The target was 50S ribosomal protein L9 from Anaerolineae.

Target sequence: MRGIRVTKESRKIDVVLVAARYTSKGDRVRVAKGYVRRGPIWGDLMLLPRKDLVERLKSGERIVVGEHAEVPGSFHTVAKVRLDEGRGGEKLVADGKDGVGDELGLPLY

Starting nanobody, numbered sequentially along its chain, as is the target: QVQLQESGGGLVQAGGSLRLSCAASGITVSGNLLAWYRQTPGKQRERIAIITSLGIIKYVDSVKGRFTISRDDAKNTMYLQMNSLIPEDTAVYYCNLQYYDDDGSENFWGRGTQVTVSS

This is the structural model for those sequences.
Amino acid sequence: MRGIRVTKESRKIDVVLVAARYTSKGDRVRVAKGYVRRGPIWGDLMLLPRKDLVERLKSGERIVVGEHAEVPGSFHTVAKVRLDEGRGGEKLVADGKDGVGDELGLPLY
Amino acid sequence: QVQLQESGGGLVQAGGSLRLSCAASGITVSGNLLAWYRQTPGKQRERIAIITSLGIIKYVDSVKGRFTISRDDAKNTMYLQMNSLIPEDTAVYYCNLQYYDDDGSENFWGRGTQVTVSS
């Protein structure tokens, strides 16, 4: 199976997240859905557990919240994802969001 | 009690190779994020290589192509293979394990091992 080609706008992005599921308390992302860039192509839609997202950010990968555009392999980048220091550890936060826990502003699935 | 112990440092001529090891006790390396840092006098400690629990590997540009990080979870050990060494690689090298779960993270550090590259 052939992956979808990465656009010029997306060359600097390693992961695009499009949906998330939270823990029952709602304070932590349990798992997100998204695409991981593999060189010039996007991989298939996959599940990315919180641990994987945290480790990718710590490794220096650039993760964004995005929405599919009309062209395959194109995304409207909504926000960058970062790790912020919080009570009980680090939290996953999209730019323009704030909260006591993880907050990506993604559609639930 | 968690302990990380580096070994394999020493004096080497430029162009030579060294293999650093980091043995962990009191915690398993499996499932945890591992990294090598180095520090020269008067500078801040720099992360030069990282390997995630899923096997994602990243290097800083200055060592890319010359250094290789690896892990052997069965031996509870991490390695740094250092090839084509240059005098600018002279530093104290530290291993780092980051334990991470849903409640937070904690960093563990080795004591460091000196690497000296002579011209």
């Amino acid at each position: 199976m052939r992956g979808i080609r990465v656009t010029k706008e997306s060359r600097k992005i390693d992961v695009v997240l499009v949906a998330a599921r939270y823990t029952s308390k709602g304070d932590r992302v349990r798992v997100a859905k998204g695409y991981v860039r593999r060189g010039p192509i996007w991989g298939d839609l996959m599940l990315l557990p919180r641990k994987d997202l945290v480790e990718r950010l710590k490794s220096g990968e650039r993760i964004v919240v995005g929405e599919h555009a009309e062209v395959p392999g194109s995304f409207h980048t909504v926000a960058k994802v970062r790790l912020d220091e919080g009570r009980g550890g680090e939290k996953l936060v999209a730019d323009g969001k704030d909260g006591v826990g993880d907050e990506l502003g993604l559609p639930l699935y | 009690q968690v302990q990380l112990q580096e070994s394999g440092g020493g004096l080497v001529q430029a162009g030579g190779s060294l293999r650093l090891s980091c043995a962990a006790s009191g915690i398993t390396v499996s499932g945890n994020l591992l990294a090598w840092y180095r520090q020269t006098p008067g500078k801040q400690r720099e992360r030069i290589a990282i390997i995630t629990s899923l096997g994602i590997i990243k290097y800083v540009d200055s060592v890319k192509g010359r250094f290789t990080i690896s892990r052997d979870d069965a031996k509870n050990t991490m390695y740094l293979q250092m090839n084509s060494l240059i005098p600018e690689d002279t530093a104290v090298y530290y291993c780092n394990l980051q334990y991470y779960d849903d409640d937070g993270s904690e960093n563990f550090w080795g004591r460091g091992t000196q690497v000296t590259v002579s011209s």

Every structure and binding outcome described here came from computation rather than experiment.

## Step 1: L33→N

The L33→N variant was predicted to be a much weaker binder than the starting nanobody. In CDR1, L33 had rested against target E55 and K58, and with asparagine there the binder could not be placed reliably. Both target residues have carbon stems beneath their charged tips, which leucine probably covered better than a short polar amide could. The starting design remained the parent sequence.

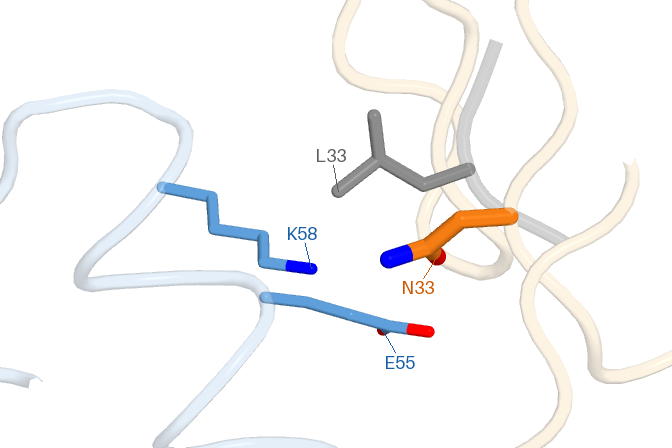
L33→N beside target E55 and K58, with the old side chain in gray, the new one in orange and target residues in blue. Only one of the repeated predictions is pictured each time, with dashes for its possible hydrogen bonds; the text goes by what most predictions agree on, which may be fewer bonds.

## Step 2: Y100→F and D103→E

Swapping in Y100→F and D103→E left the nanobody a stronger predicted binder. In CDR3, Y100 had lain against target K51 and V54, and F100 kept these contacts while also reaching E55 and K58 on the same helix. D103 had grazed target G88 and G89, whereas E103 grazed only G89. Losing the hydroxyl may have let the ring settle along the helix, although neither change was tested alone. Both entered the parent sequence.

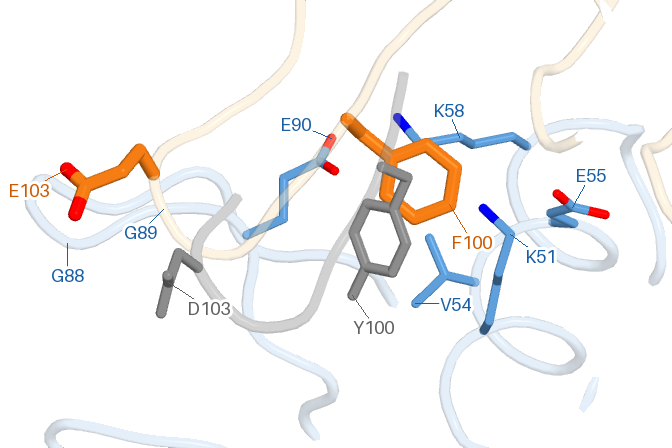
Y100→F and D103→E with target K51, V54, E55, K58 and G88 to E90.

## Step 3: S105→I

With S105→I engineered in, the nanobody was modelled as a far looser partner. The CDR3 serine had lightly touched target K58 and E90, and the variant had no dependable binding pose. A bulky nonpolar group may have fitted poorly there in this version of the loop, but the cause could not be seen. The change was dropped.

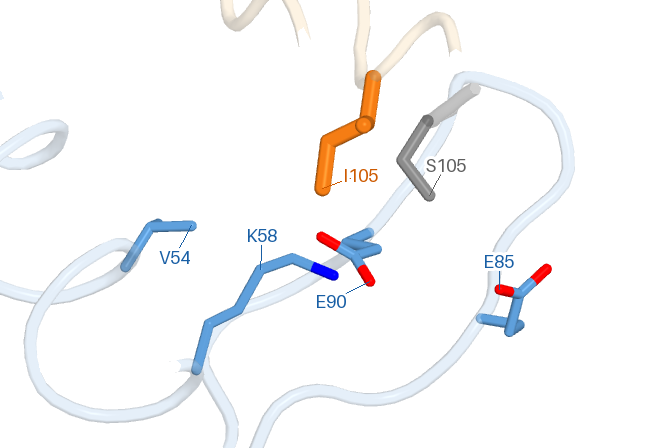
S105→I with target V54, K58, E85 and E90.

## Step 4: I50→L

For the I50→L variant, predicted binding deteriorated sharply. I50 in CDR2 had sat against target S59, and with leucine the complex became too uncertain to assign contacts. Since the side chains match in size and are both hydrophobic, the loss suggested that the position of the branch mattered, either for meeting the target or for supporting the binder's own structure. I50 stayed.

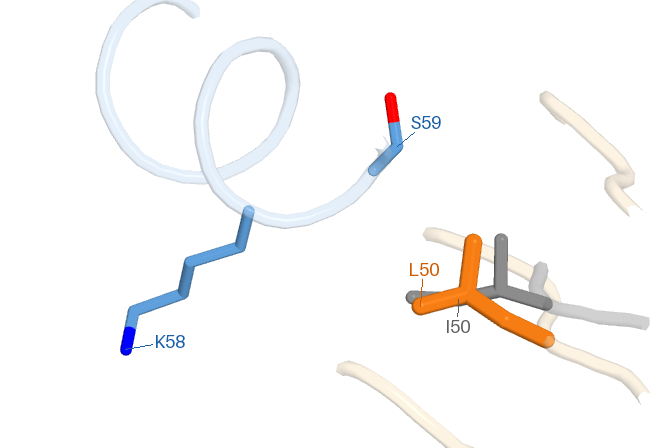
I50→L near target K58 and S59.

## Step 5: Q98→L and E103→D

It seemed from the prediction that Q98→L with E103→D left affinity lower. In CDR3, Q98 had both leaned on and hydrogen-bonded to target K58, while E103 had brushed target G89. No trustworthy pose emerged for the variant. Leucine's side chain cannot accept a hydrogen bond from lysine, which offered one explanation, but this step did not separate it from the return to aspartate at 103. Neither change was kept.

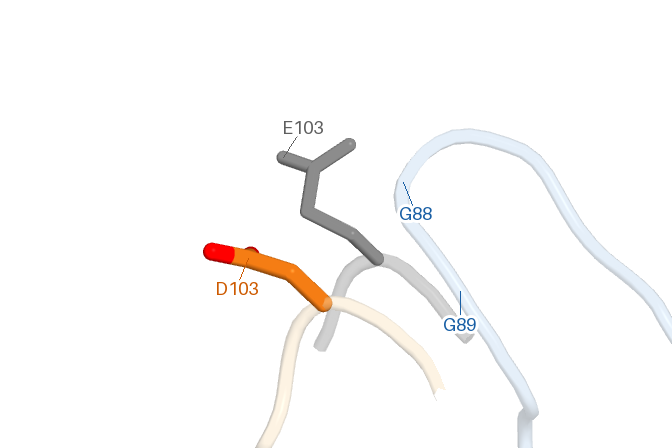
E103→D beside target G88 and G89.

## Step 6: G104→L and S105→I

For computed binding, G104→L with S105→I was roughly inconsequential. Binder G104 had skimmed target G89, whereas L104 found no lasting partner. I105 settled against target E90, replacing serine's faint contacts with K58 and E90.

The isoleucine that had been so costly in step 3 was thus tolerated next to leucine. Replacing the flexible glycine perhaps altered how CDR3 presented residue 105. The parent sequence was retained.

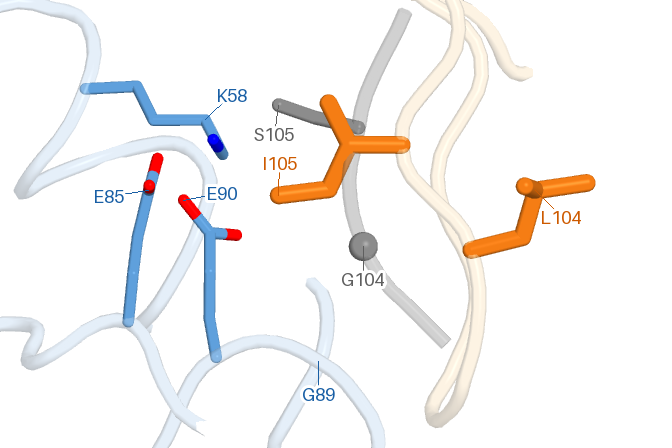
G104→L and S105→I with target K58, E85, G89 and E90.

## Step 7: K58→D and E103→M

The variant carrying K58→D and E103→M was a far weaker predicted binder than the parent sequence. The binder's own K58, in CDR2, had formed a salt bridge with target E61, while E103 had made only glancing contact with target G89. The variant could not be positioned with confidence. Aspartate would face the glutamate with a like charge, a plausible cause of the loss, though the methionine's share was unknown. Both changes were discarded.

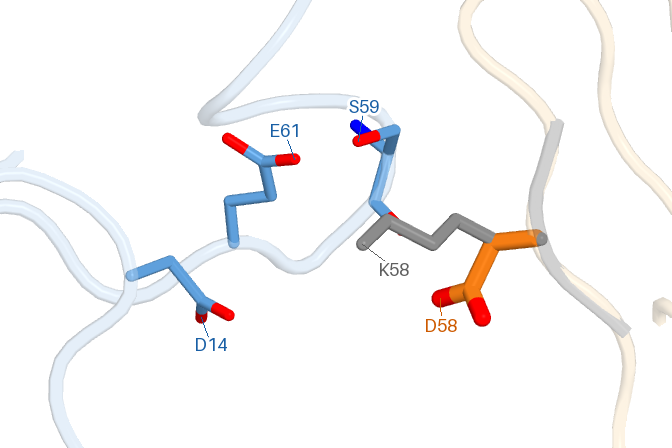
Binder K58→D laid onto the parent's pose, with target D14, S59 and E61.

## Step 8: L33→D

Swapping in L33→D left the nanobody a much weaker binder in the model. Leucine's packing against target E55 and K58 gave way to an unresolved interface. Aspartate could in principle pair with that lysine, but it would also approach the glutamate and remove nonpolar cover. As with asparagine, the result suggested that this CDR1 site needed hydrophobic contact. L33 was kept.

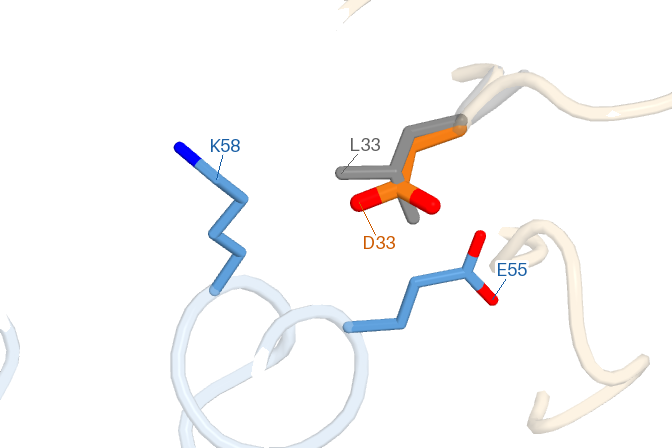
L33→D superimposed on the parent's pose, beside target E55 and K58.

## Step 9: Q98→L

With Q98→L introduced alone, the target was predicted to find the nanobody a looser partner. L98 still lay against target K58, but glutamine's hydrogen bond was gone, and binder L33 also lost its contact with that lysine. The amide may have held the lysine where L33 could reach it. This change was enough to produce a decline like that of step 5, and it was not adopted.

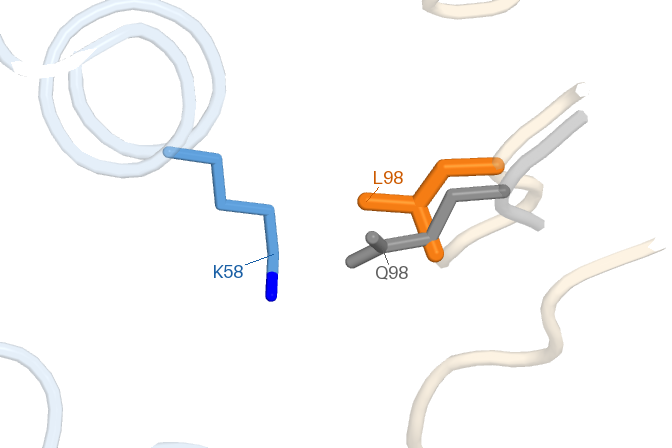
Q98→L next to target K58.

## Step 10: L54→D and I56→T

For the variant with L54→D and I56→T, modelled binding deteriorated greatly. In CDR2, L54 had rested on target D52 and I56 on target R56, and no reliable arrangement replaced these contacts. Aspartate probably repelled D52, while threonine offered less nonpolar surface to the arginine. Either or both could have been responsible, and neither was carried forward.

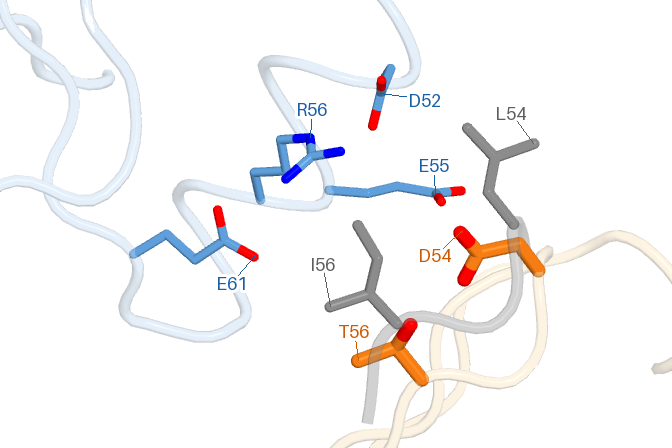
L54→D and I56→T with target D52, E55, R56 and E61.

## Step 11: T52→R and S105→P

It appeared that T52→R with S105→P left predicted affinity far lower. T52 in CDR2 had fitted against target E55, and S105 had just reached target K58 and E90. The variant's placement was too uncertain to interpret. Arginine may have been too large for the threonine's space despite complementing the glutamate's charge, and proline may have distorted CDR3. The two effects were not separated, and the pair was dropped.

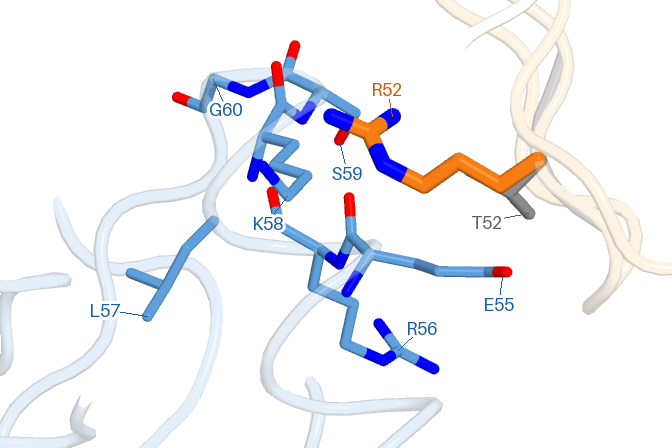
T52→R laid onto the parent's pose, with target E55 through G60.

## Step 12: D102→Y

For predicted binding, D102→Y made little difference. D102 in CDR3 had contacted target R28 and hydrogen-bonded to it through the binder's backbone. Y102 still lay against R28 but bonded to the backbone of target D27 instead. One polar contact seemed to have been traded for another of similar worth. The parent sequence kept D102.

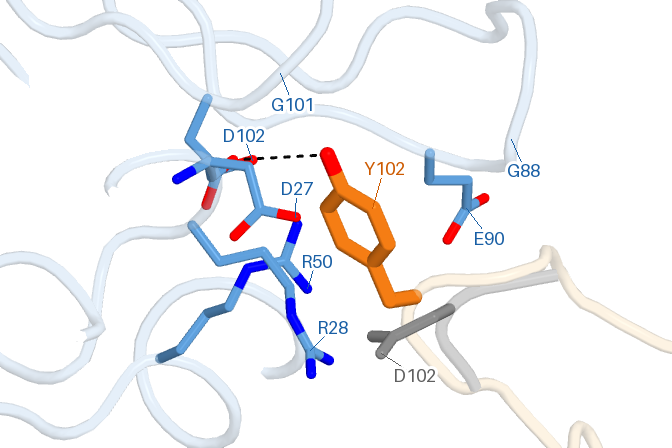
Binder D102→Y with nearby target residues, including D27, R28 and R50.

## Step 13: L33→N

The L33→N variant, now made from a parent carrying F100 and E103, was again computed to be a much weaker binder. L33 had still covered target E55 and K58, and asparagine again gave no convincing pose. F100 touched the same target residues but apparently could not make up for the missing leucine. L33 remained.

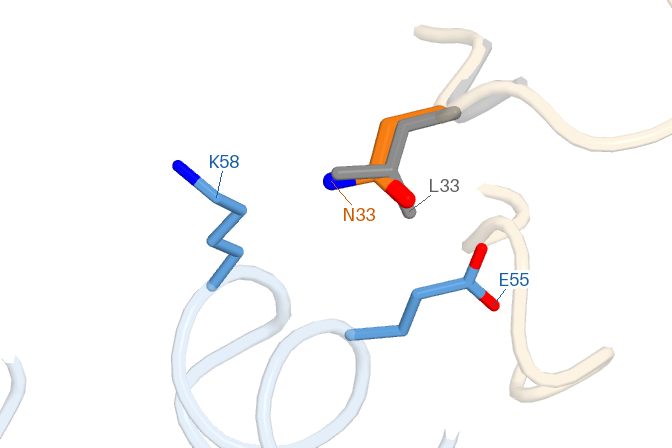
L33→N overlaid on the parent's pose, near target E55 and K58.

## Step 14: G104→R

Swapping in G104→R left the nanobody a stronger predicted binder. Glycine had brushed target G89, and arginine made only light contact with G88 and G89, so the contacts did not explain the gain. A less flexible backbone, or a positive charge in the acidic CDR3, might have contributed. R104 joined the parent sequence.

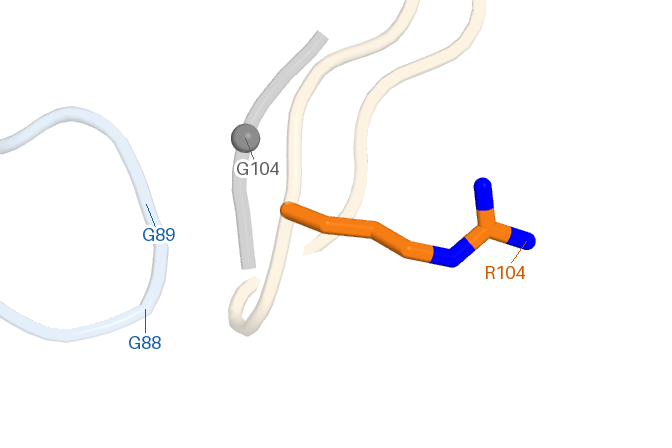
G104→R beside target G88 and G89.

## Step 15: L54→Y and S105→T

With L54→Y and S105→T engineered in, the nanobody was modelled as a tighter partner. Y54 kept leucine's contact with target D52 and extended to K51. T105 hydrogen-bonded to target E90, where the parent's serine had only grazed K58 and E90. The broad ring plausibly covered more of the helix, and threonine's branch may have steadied its hydroxyl. Credit could not be divided, and both changes were carried forward.

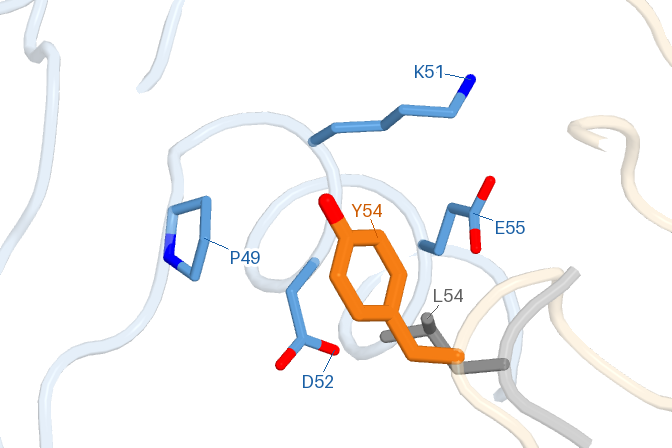
L54→Y with target P49, K51, D52 and E55.

## Step 16: D102→Y

For the D102→Y variant of this newer parent sequence, predicted binding persisted about unchanged. Binder D102 had by now formed a salt bridge with target R28. Tyrosine gave that up, hydrogen-bonded to R28 through its backbone, and lay against target R28 and R50. Elsewhere, binder Y54 reached target P49, and binder E103 gained a backbone-to-backbone hydrogen bond with target G89. These additions may have merely offset the lost charge pair. D102 was retained.

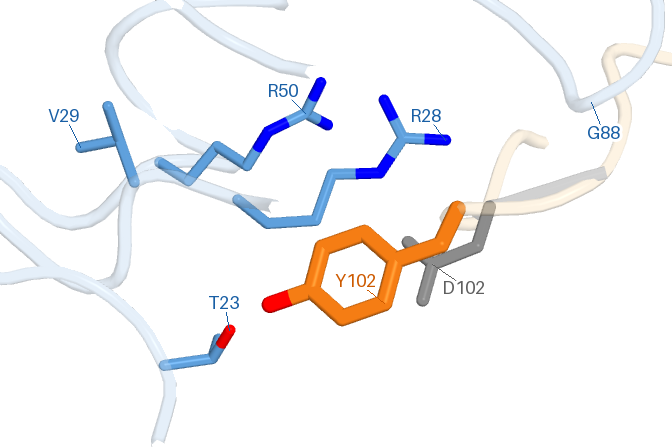
D102→Y with target T23, R28, V29, R50 and G88.

## Step 17: I50→Q and Y54→R

It seemed that I50→Q with Y54→R left computed affinity much lower. In CDR2, I50 had met target S59, and Y54 had covered target K51 and D52. The variant yielded no well-defined complex. Position 50 had already proved sensitive to leucine, so glutamine was a reasonable suspect, but losing the aromatic ring could also have mattered. Neither change was kept.

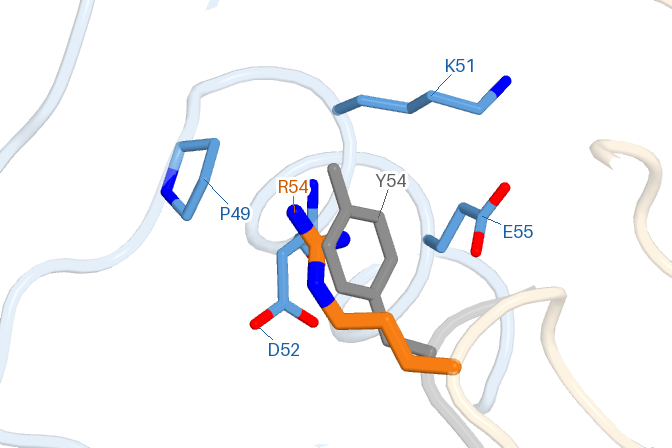
Y54→R laid onto the parent's pose, with target P49, K51, D52 and E55.

## The resulting design

The best design was the one from step 15, carrying L54→Y, Y100→F, D103→E, G104→R and S105→T. It was predicted to bind far better than the starting nanobody, with moderate confidence in the modelled interface.

Final sequence: QVQLQESGGGLVQAGGSLRLSCAASGITVSGNLLAWYRQTPGKQRERIAIITSYGIIKYVDSVKGRFTISRDDAKNTMYLQMNSLIPEDTAVYYCNLQYFDDERTENFWGRGTQVTVSS

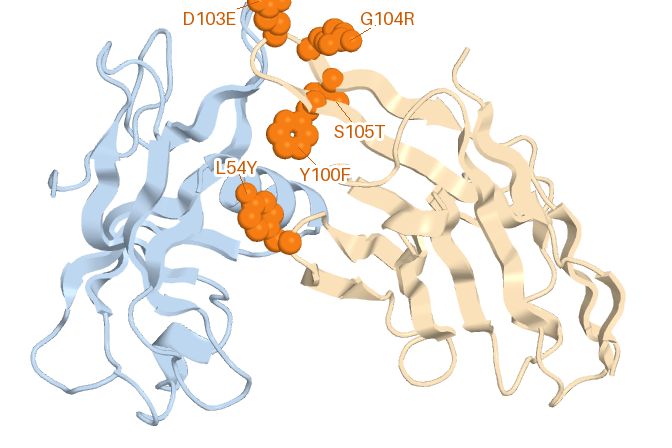
The final complex, with the target in pale blue, the binder in pale orange and side chains that differ from the start as orange spheres.

## What the predictions favored

The predictions favored nonpolar and aromatic side chains laid along the target's largely charged helix, from K51 to S59. On the binder, that meant leucine at 33, isoleucine at 50, and phenylalanine at 100 and tyrosine at 54, although each ring arrived with a companion change. Binder T52 and I56 completed this surface and were replaced only in paired changes.

Polar partners surrounded the packing. Binder Q98 hydrogen-bonded to target K58 and binder T105 to target E90, while binder K58 formed a salt bridge with target E61. Hydrogen bonds from binder S53 to target E55, from the binder's G31 backbone to target K51, and from framework R47 to the target backbone at K58 and S59 were present but untested. The middle of CDR3 was more permissive: aspartate and tyrosine served about equally at 102 against target R28, and arginine was favored at 104 for unclear reasons.

The predictions argued against short polar residues at 33, leucine at 50 or 98, and isoleucine at 105 beside G104. On the less direct evidence of paired changes, they also disfavored aspartate at binder 54 or 58, where it would face an acidic target residue, as well as arginine at 52 or 54, glutamine at 50 and proline at 105. An opposite charge nearby on the target was not enough to justify giving up a side chain that already fitted.